The starting design was a 73-residue minibinder that lay with its first helix and its C-terminal loop against FabZ, the 3-hydroxyacyl-[acyl-carrier-protein] dehydratase of bacterial fatty acid synthesis. All structures were predictions, and the rankings reflect computed rather than measured binding.

Target sequence: MLDIKQIQEIIPHRPPFLLVDKIVELEDGKRAVGLKNVTINEPFFIGHFPEYPVMPGVLITEALAQVGAVAILNLEGNKGKIGFLAGLDNFRFRGQVVPGDTLMLEVEITRLKGSIGKGKATARVGDKVVAEGEIMFALSDPS

Starting design: GMSPRARALFMRESIDVEYNYARLEGASPETVRDFEEARRMIEEAIRTGSPRAVRRAMRYIRSRLPLRLSLLS

Co-folded model of the target and the binder:
Amino acid sequence: MLDIKQIQEIIPHRPPFLLVDKIVELEDGKRAVGLKNVTINEPFFIGHFPEYPVMPGVLITEALAQVGAVAILNLEGNKGKIGFLAGLDNFRFRGQVVPGDTLMLEVEITRLKGSIGKGKATARVGDKVVAEGEIMFALSDPS
Amino acid sequence: GMSPRARALFMRESIDVEYNYARLEGASPETVRDFEEARRMIEEAIRTGSPRAVRRAMRYIRSRLPLRLSLLS
Repeated sequence: MLDIKQIQEIIPHRPPFLLVDKIVELEDGKRAVGLKNVTINEPFFIGHFPEYPVMPGVLITEALAQVGAVAILNLEGNKGKIGFLAGLDNFRFRGQVVPGDTLMLEVEITRLKGSIGKGKATARVGDKVVAEGEIMFALSDPS
Repeated sequence: GMSPRARALFMRESIDVEYNYARLEGASPETVRDFEEARRMIEEAIRTGSPRAVRRAMRYIRSRLPLRLSLLS
């Protein structure tokens, strides 16, 4: 389990684009489960939408990518590297995420070879899968 | 993977999110115009379903915009 200070030591993301509050399960290089509480004061609800606040799908995928980055960058050989989201494949948005939801973000690393990786990503609210698909990411050394 | 139109729709949502954050942070008039041009190119890609239009829009986005979302970088 990682708190927010520990997450900030692993990934460079910061408010308002740090979208993971806690890591509740972690297996370095293999799997992570993160948690985000979604509140009415999230800046992404401005204009999205005035009478119906709903979390943009692209930000659900960004949150999943950040959880995946924690799993990969906490692995000893990868510490100090920079992770990039390189692509998405077969992503489905199966439900809406609204203020008051707790978003559970699971990423299982299915391939990690050299500087390229893939992960199976699943976002849930309670028992309901609200988004799922495959993320692709790349690692590089800081310059 | 995604069809060109599906990718362009995802790009549009991404750009609208980035634009919102850029505006909240006091983006320059030049940066605002660049976001608007990127959005026009994305709308063209949606209209046509053209892989070439998607690639052109992505190239413009990557070269001109101060991106924060990992997907667009």

Along the binder's first helix, Phe10 rested on the target's Val58 and Leu88, and Val17 on Pro56, Val58 and Leu59. Between them, Glu13 lay against Pro56 and Val58 and hydrogen-bonded to the backbone of Gly57 and Val58. Further along, Asn20 hydrogen-bonded to the target backbone at Pro43, Tyr21 sat among Pro16, Phe17, Pro43 and Phe44, and Leu24 met Pro43 and Ile46. In the binder's loop, Arg68 touched the target's Phe17, Leu69 met Phe17 and Glu62, Ser70 hydrogen-bonded to Glu62 through both backbone and side chain, and Leu71 lay on Leu85 and Leu88.

The first variant, Ser14Lys with Glu25Ser, ranked lower than the starting design. The original helix residues had only grazed the target's Val58 and Pro16, respectively. No reliable pose emerged, and such marginal contacts do not explain why.

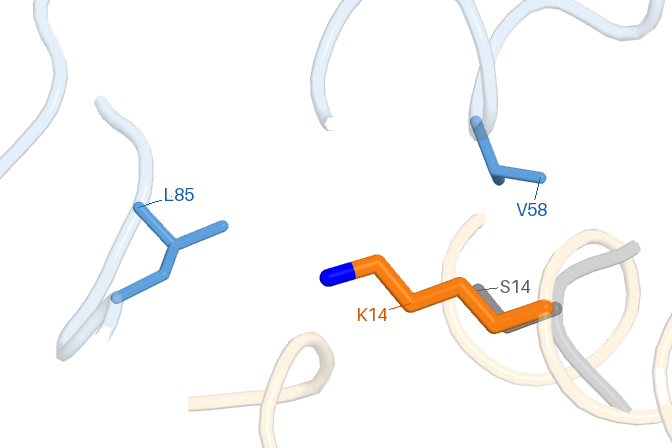
Ser14Lys overlaid on the earlier pose near Val58 and Leu85, with the old side chain gray, the new one orange and target residues blue. These views use one predicted model apiece and draw its polar contacts as dashes; the text follows the consensus of the predictions, so the two can differ.

Asn20Leu, Arg23Lys and Leu69Ile together also ranked lower, without a dependable placement. Leucine could not make Asn20's side-chain hydrogen bond to the target's Pro43, isoleucine reshaped the group facing Phe17 and Glu62, and Arg23 had made no consistent contact. Their effects could not be separated.

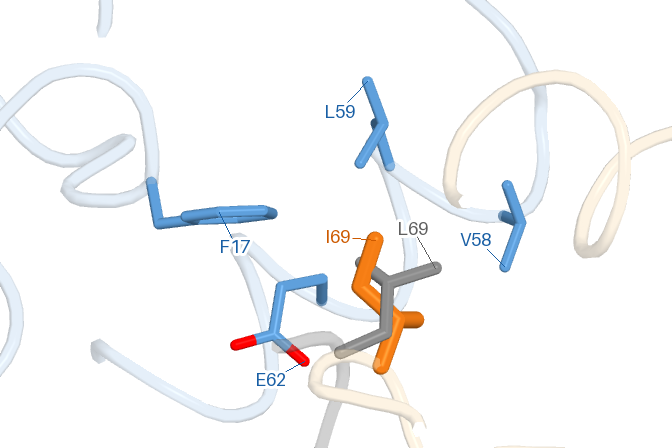
Leu69Ile beside the target's Phe17, Val58, Leu59 and Glu62.

Combining Gly1Lys, Phe10Tyr and Tyr21Trp lowered the rank and left the pose uncertain. Gly1 had only brushed the target's Asp89. A new hydroxyl near Val58 and Leu88, or a larger ring among the prolines and phenylalanines around the binder's Tyr21, may have fitted poorly.

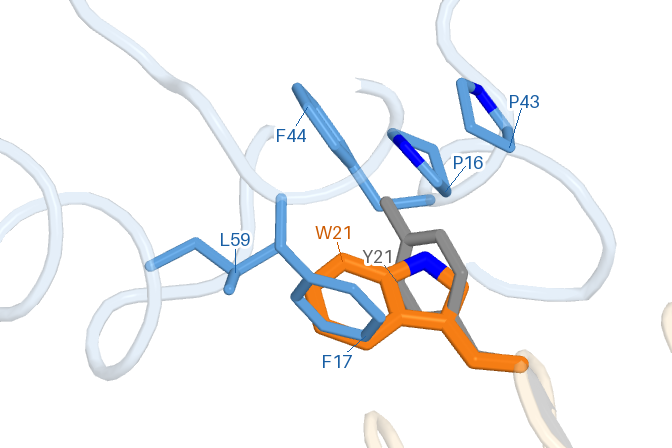
Tyr21Trp overlaid on the earlier pose, with the target's Pro16, Phe17, Pro43 and Phe44.

A variant carrying Phe10Val, Arg68Ile and Ser70Tyr fell below the starting design and could not be placed with confidence. It shortened the side chains touching the target's Val58, Leu88 and Phe17, and put a bulky ring where serine had bonded to Glu62. Any of these could have contributed.

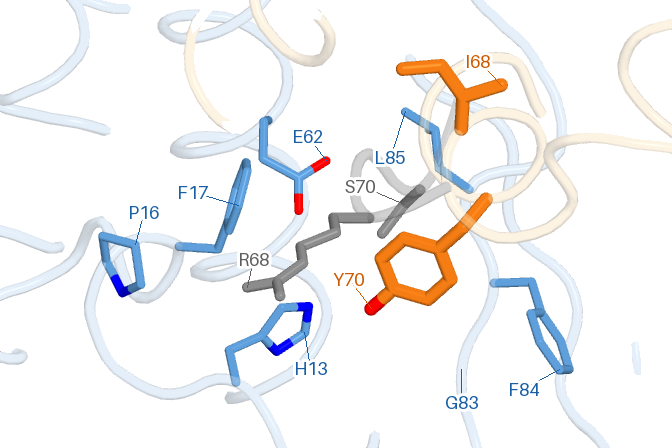
Ser70Tyr and Arg68Ile overlaid on the earlier pose near the target's Phe17, Glu62 and Leu85.

Glu13Arg with Tyr21Asn likewise ranked lower and gave no trustworthy pose. A glutamate can accept hydrogen bonds from backbone amides such as those of the target's Gly57 and Val58, whereas arginine's side chain is a donor. Asparagine also lacked the ring that had covered the nonpolar patch around Phe17 and Phe44.

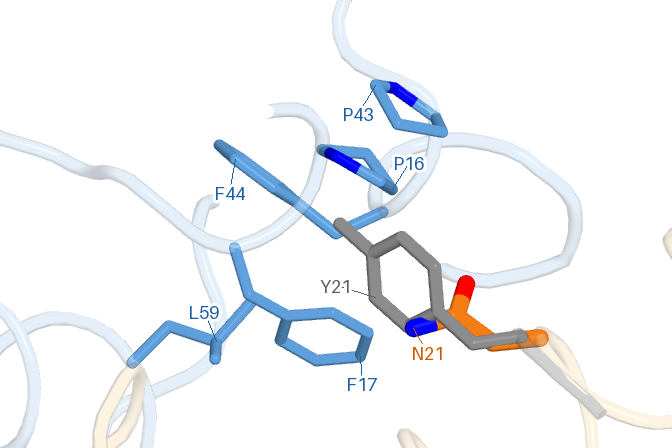
Tyr21Asn overlaid on the earlier pose, facing the target's Pro16, Phe17, Pro43 and Phe44.

The rank also dropped with Asn20Tyr, Tyr21Phe and Leu69Tyr, and the pose was unresolved. Large rings replaced the binder's smaller side chains beside the target's Pro43 and Phe17, so crowding was plausible. The loss of Tyr21's hydroxyl could not be judged separately.

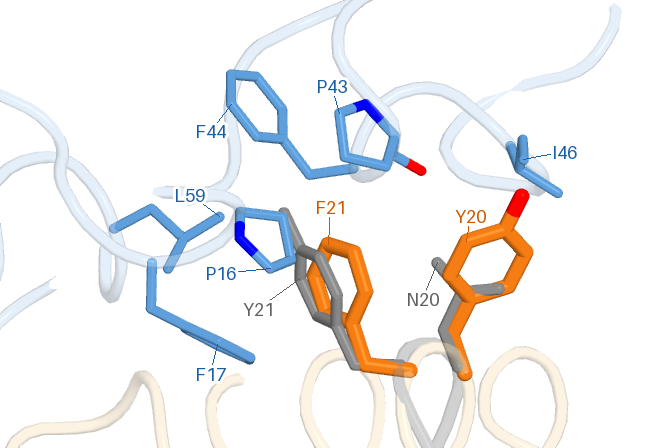
Tyr21Phe and Asn20Tyr overlaid on the earlier pose near the target's Phe17, Pro43, Phe44 and Ile46.

Arg68Glu, Leu69Glu and Leu71Ser, all in the loop, produced a lower-ranking variant with no settled pose. The original residues had covered the target's Phe17, Glu62, Leu85 and Leu88. The new glutamates may have been repelled by Glu62 and offered little to the ring of Phe17.

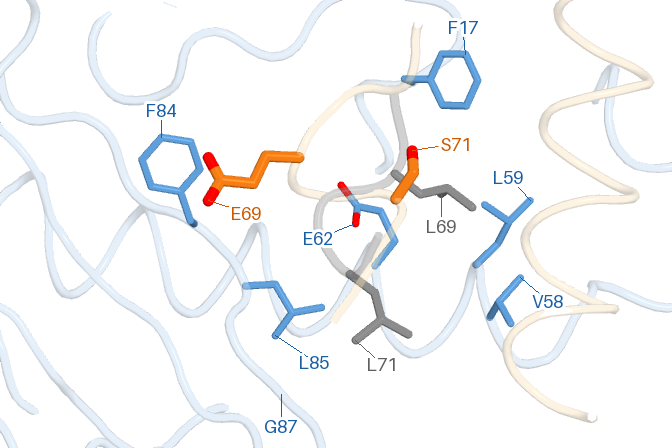
Leu71Ser and Leu69Glu overlaid on the earlier pose near the target's Phe17, Glu62 and Leu85.

Glu13Tyr paired with Leu71Tyr ranked below the starting design, which remained the best design so far. Again no reliable pose was found. The variant lacked the carboxylate that had bonded to the target backbone at Gly57 and Val58, a plausible cost, although the added bulk by Leu85 and Leu88 could also have mattered.

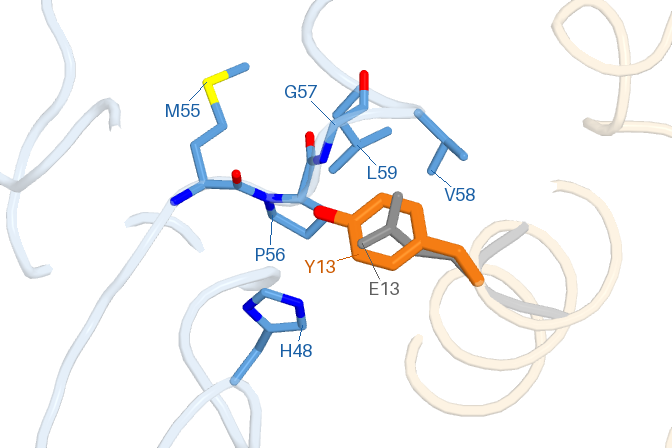
Glu13Tyr overlaid on the earlier pose beside the target's His48, Pro56, Gly57 and Val58.

Ser14Leu, Leu69Ile and Ser70Leu ranked higher and were carried forward. Leu14, like the serine, only skimmed the target's Val58, while Ile69 kept Phe17 and Glu62 and added Leu59. Leu70 gave up the serine's side-chain bond to Glu62 but kept the backbone one, and Asn20 lost its bond to Pro43. Better nonpolar packing may have outweighed these losses, but Leu69Ile had also appeared in a lower-ranking variant, and no mutation could be credited alone.

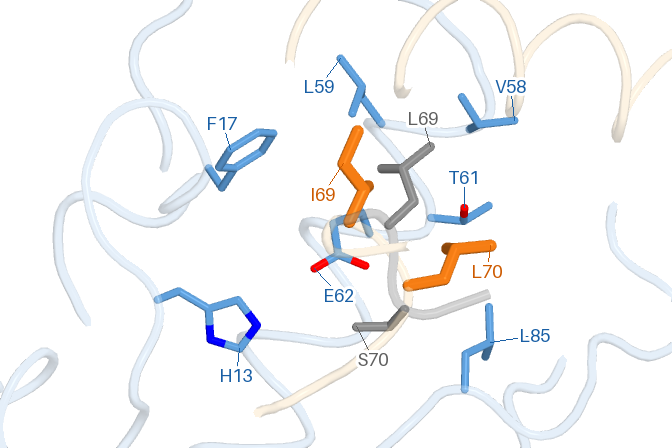
Ser70Leu and Leu69Ile against the target's Phe17, Val58, Leu59, Thr61 and Glu62.

On this new background, Leu67Val alone ranked lower. Neither side chain made lasting contact with the target, yet the binder's Val17 lost its packing against Val58. The effect was presumably indirect, perhaps through the shape of the loop.

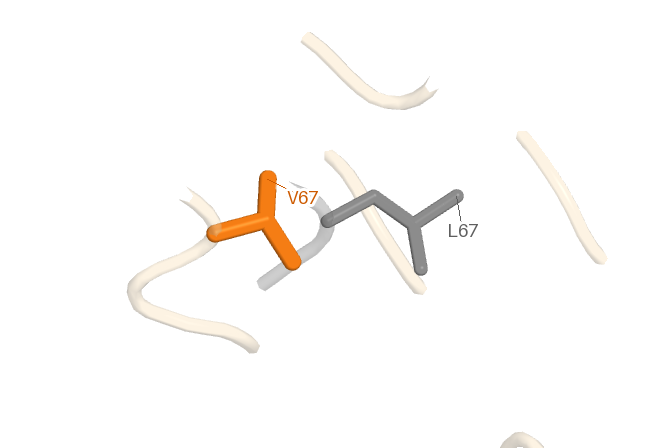
Leu67Val, with no target residue near enough to be shown.

Asn20Leu with Leu71Ser raised the rank, giving a new best design so far. Asn20 had by then only brushed the target's Gly47, whereas leucine settled against Phe44, Ile46 and Gly47, a plausible gain on a nonpolar surface. Position 71 went from a faint contact with Glu62 to one with Leu85, and the binder's Leu70 gained Thr61. Both mutations had featured in lower-ranking variants, so their value may have depended on the accompanying changes.

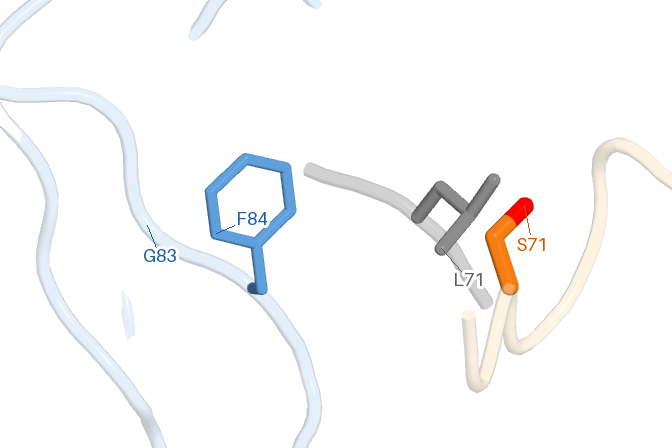
Leu71Ser near the target's Gly83 and Phe84.

Arg7Gln, Val32Arg and Ile42Val together ranked higher still and were retained. Position 7 lay in the first helix and the others in the second, and none touched the target consistently before or after. The only contact change was that the binder's Leu14 lost packing against Val58, so the interface offered no explanation.

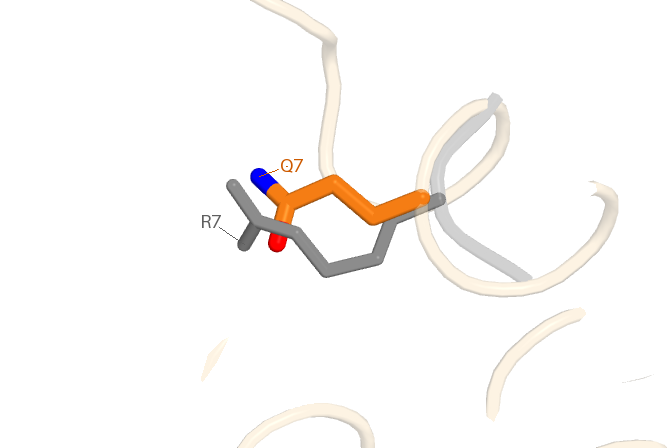
Arg7Gln, with no target residue within drawing distance.

Glu13Asn, Val17Ile and Leu20Phe ranked far lower, with no credible pose. Asparagine was shorter and uncharged where glutamate had reached the target backbone at Gly57 and Val58. The other mutations added bulk against Pro56, Val58 and Leu59, and against Phe44, Ile46 and Gly47. Lost hydrogen bonds and crowding were both possible causes.

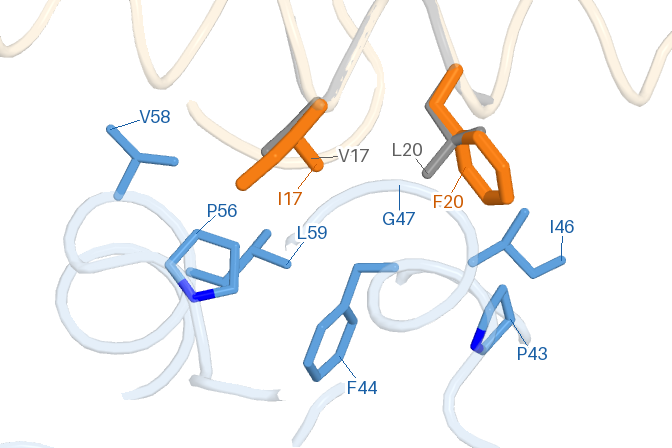
Leu20Phe and Val17Ile overlaid on the earlier pose near the target's Phe44, Ile46, Pro56 and Val58.

The single mutation Leu20Ile ranked higher and became the best design so far. Isoleucine kept the contact with the target's Gly47 but gave up Phe44 and Ile46, while the binder's Leu24 gained packing on Pro43. Its branching close to the backbone may have let the helix seat better, although the residue itself touched less.

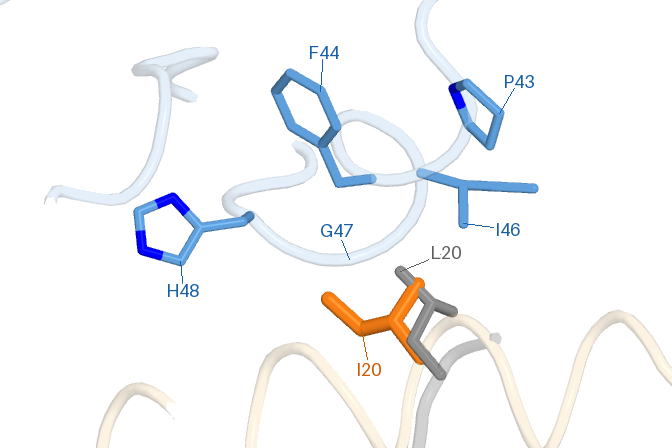
Leu20Ile beside the target's Pro43, Phe44, Ile46, Gly47 and His48.

A much lower rank followed Gly1Tyr, Phe10Met and Ile69Leu. Tyr1 preserved the backbone hydrogen bond that Gly1 by then made to the target's Asp89. Met10 kept Val58, Leu88 and Phe93 but lost Thr61, and Leu69 kept Phe17 and Leu59 but lost Glu62. The binder's Val17 and Leu70 also parted from Val58 and Thr61, respectively, suggesting looser packing along this target helix.

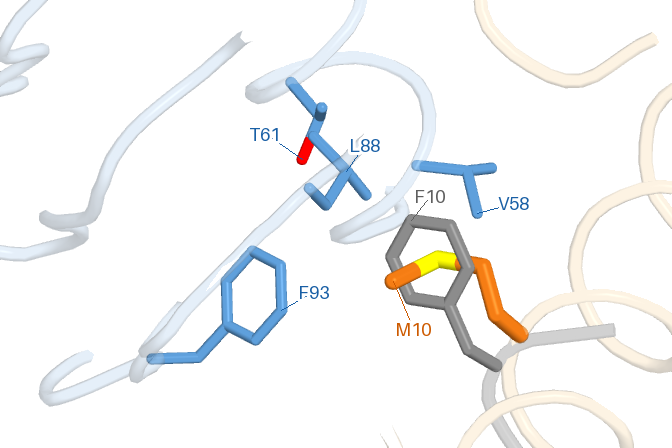
Phe10Met among the target's Val58, Thr61, Leu88 and Phe93.

Ile20Glu with Leu70Ile also ranked far lower. Glu20 touched the target's Ile46 instead of Gly47. Leu70 had lain against Val58, Thr61, Glu62 and Leu85, but Ile70 met only Phe84 and lost the backbone bond to Glu62. Elsewhere, the binder's Gly1 lost its bond to Asp89, Tyr21 left Phe44, and Leu24 left Ile46. New hydrogen bonds from Glu13 to His48 and from Tyr21 to the Pro16 backbone apparently did not compensate.

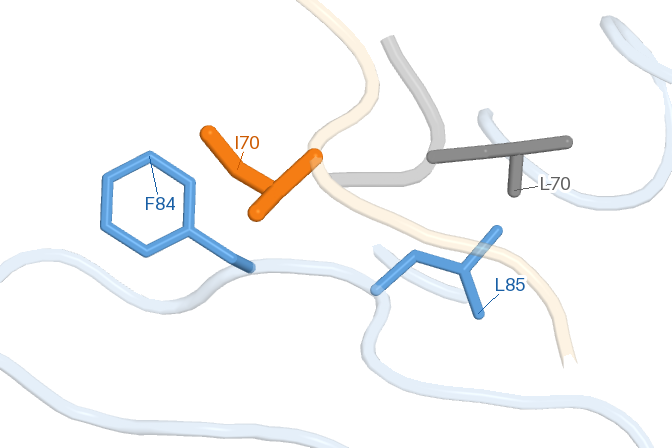
Leu70Ile near the target's Phe84 and Leu85, with the earlier binder overlaid on the new pose.

Ile20Phe and Tyr21Ile ranked far below the best design so far. Phe20 reached the target's Ile46 as well as Gly47, and Glu13 gained a bond to His48. However, Ile21 touched only Phe17, where tyrosine had also covered Pro16, Pro43 and Phe44, and the binder's Leu24 lost Pro43 and Ile46. The lost packing probably outweighed the gains.

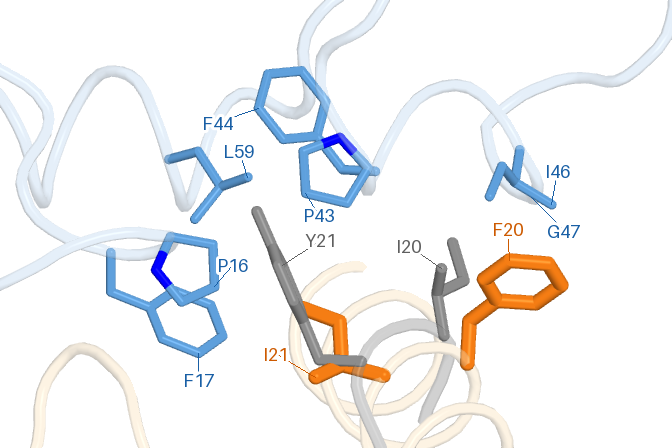
Tyr21Ile and Ile20Phe facing the target's Pro16, Phe17, Pro43, Phe44, Ile46 and Gly47.

The best design overall was therefore the Leu20Ile variant, which differed from the start by Arg7Gln, Ser14Leu, Asn20Ile, Val32Arg, Ile42Val, Leu69Ile, Ser70Leu and Leu71Ser. It ranked far higher than the starting design, and its interface was predicted with confidence.

Final design: GMSPRAQALFMRELIDVEYIYARLEGASPETRRDFEEARRMVEEAIRTGSPRAVRRAMRYIRSRLPLRILSLS

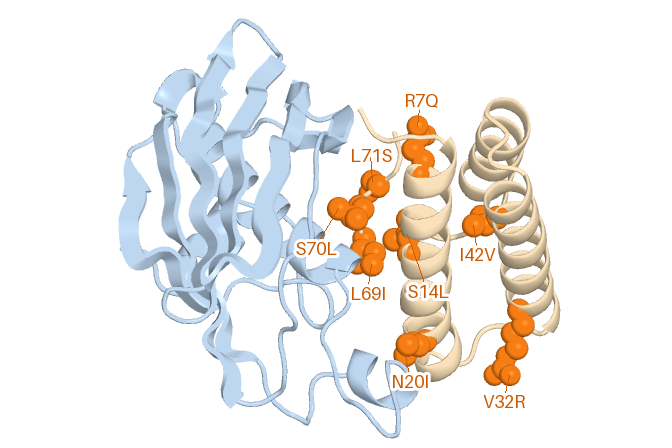
The final complex, with the target pale blue, the binder pale orange and side chains that differ from the start as orange spheres.

The predictions favored a largely nonpolar binder face with a few hydrogen bonds involving backbone atoms. On the first helix, they favored an aromatic Phe10 over the target's Val58, Thr61, Leu88 and Phe93, an acidic Glu13 at the Gly57 and Val58 backbone, and a compact Val17 against Pro56, Val58 and Leu59. Position 20 did best with a medium-sized aliphatic side chain, isoleucine ahead of leucine, beside Tyr21 and Leu24 on the patch around the target's Pro43. In the loop, they favored Arg68 and Ile69 against the target's Phe17, and Leu70 packed on Val58, Thr61 and Leu85 with its backbone bonded to Glu62. Position 71 tolerated a small polar residue.

Changes to avoid, by the same predictions, were replacing the binder's Phe10, Glu13 or Tyr21, placing a ring or an acid at position 20, adding acids to the loop near the target's Glu62, and shortening Leu67. Most of these were tested only in combination, so the isolated preferences for Ile20 over leucine and Leu67 over valine were the most directly supported.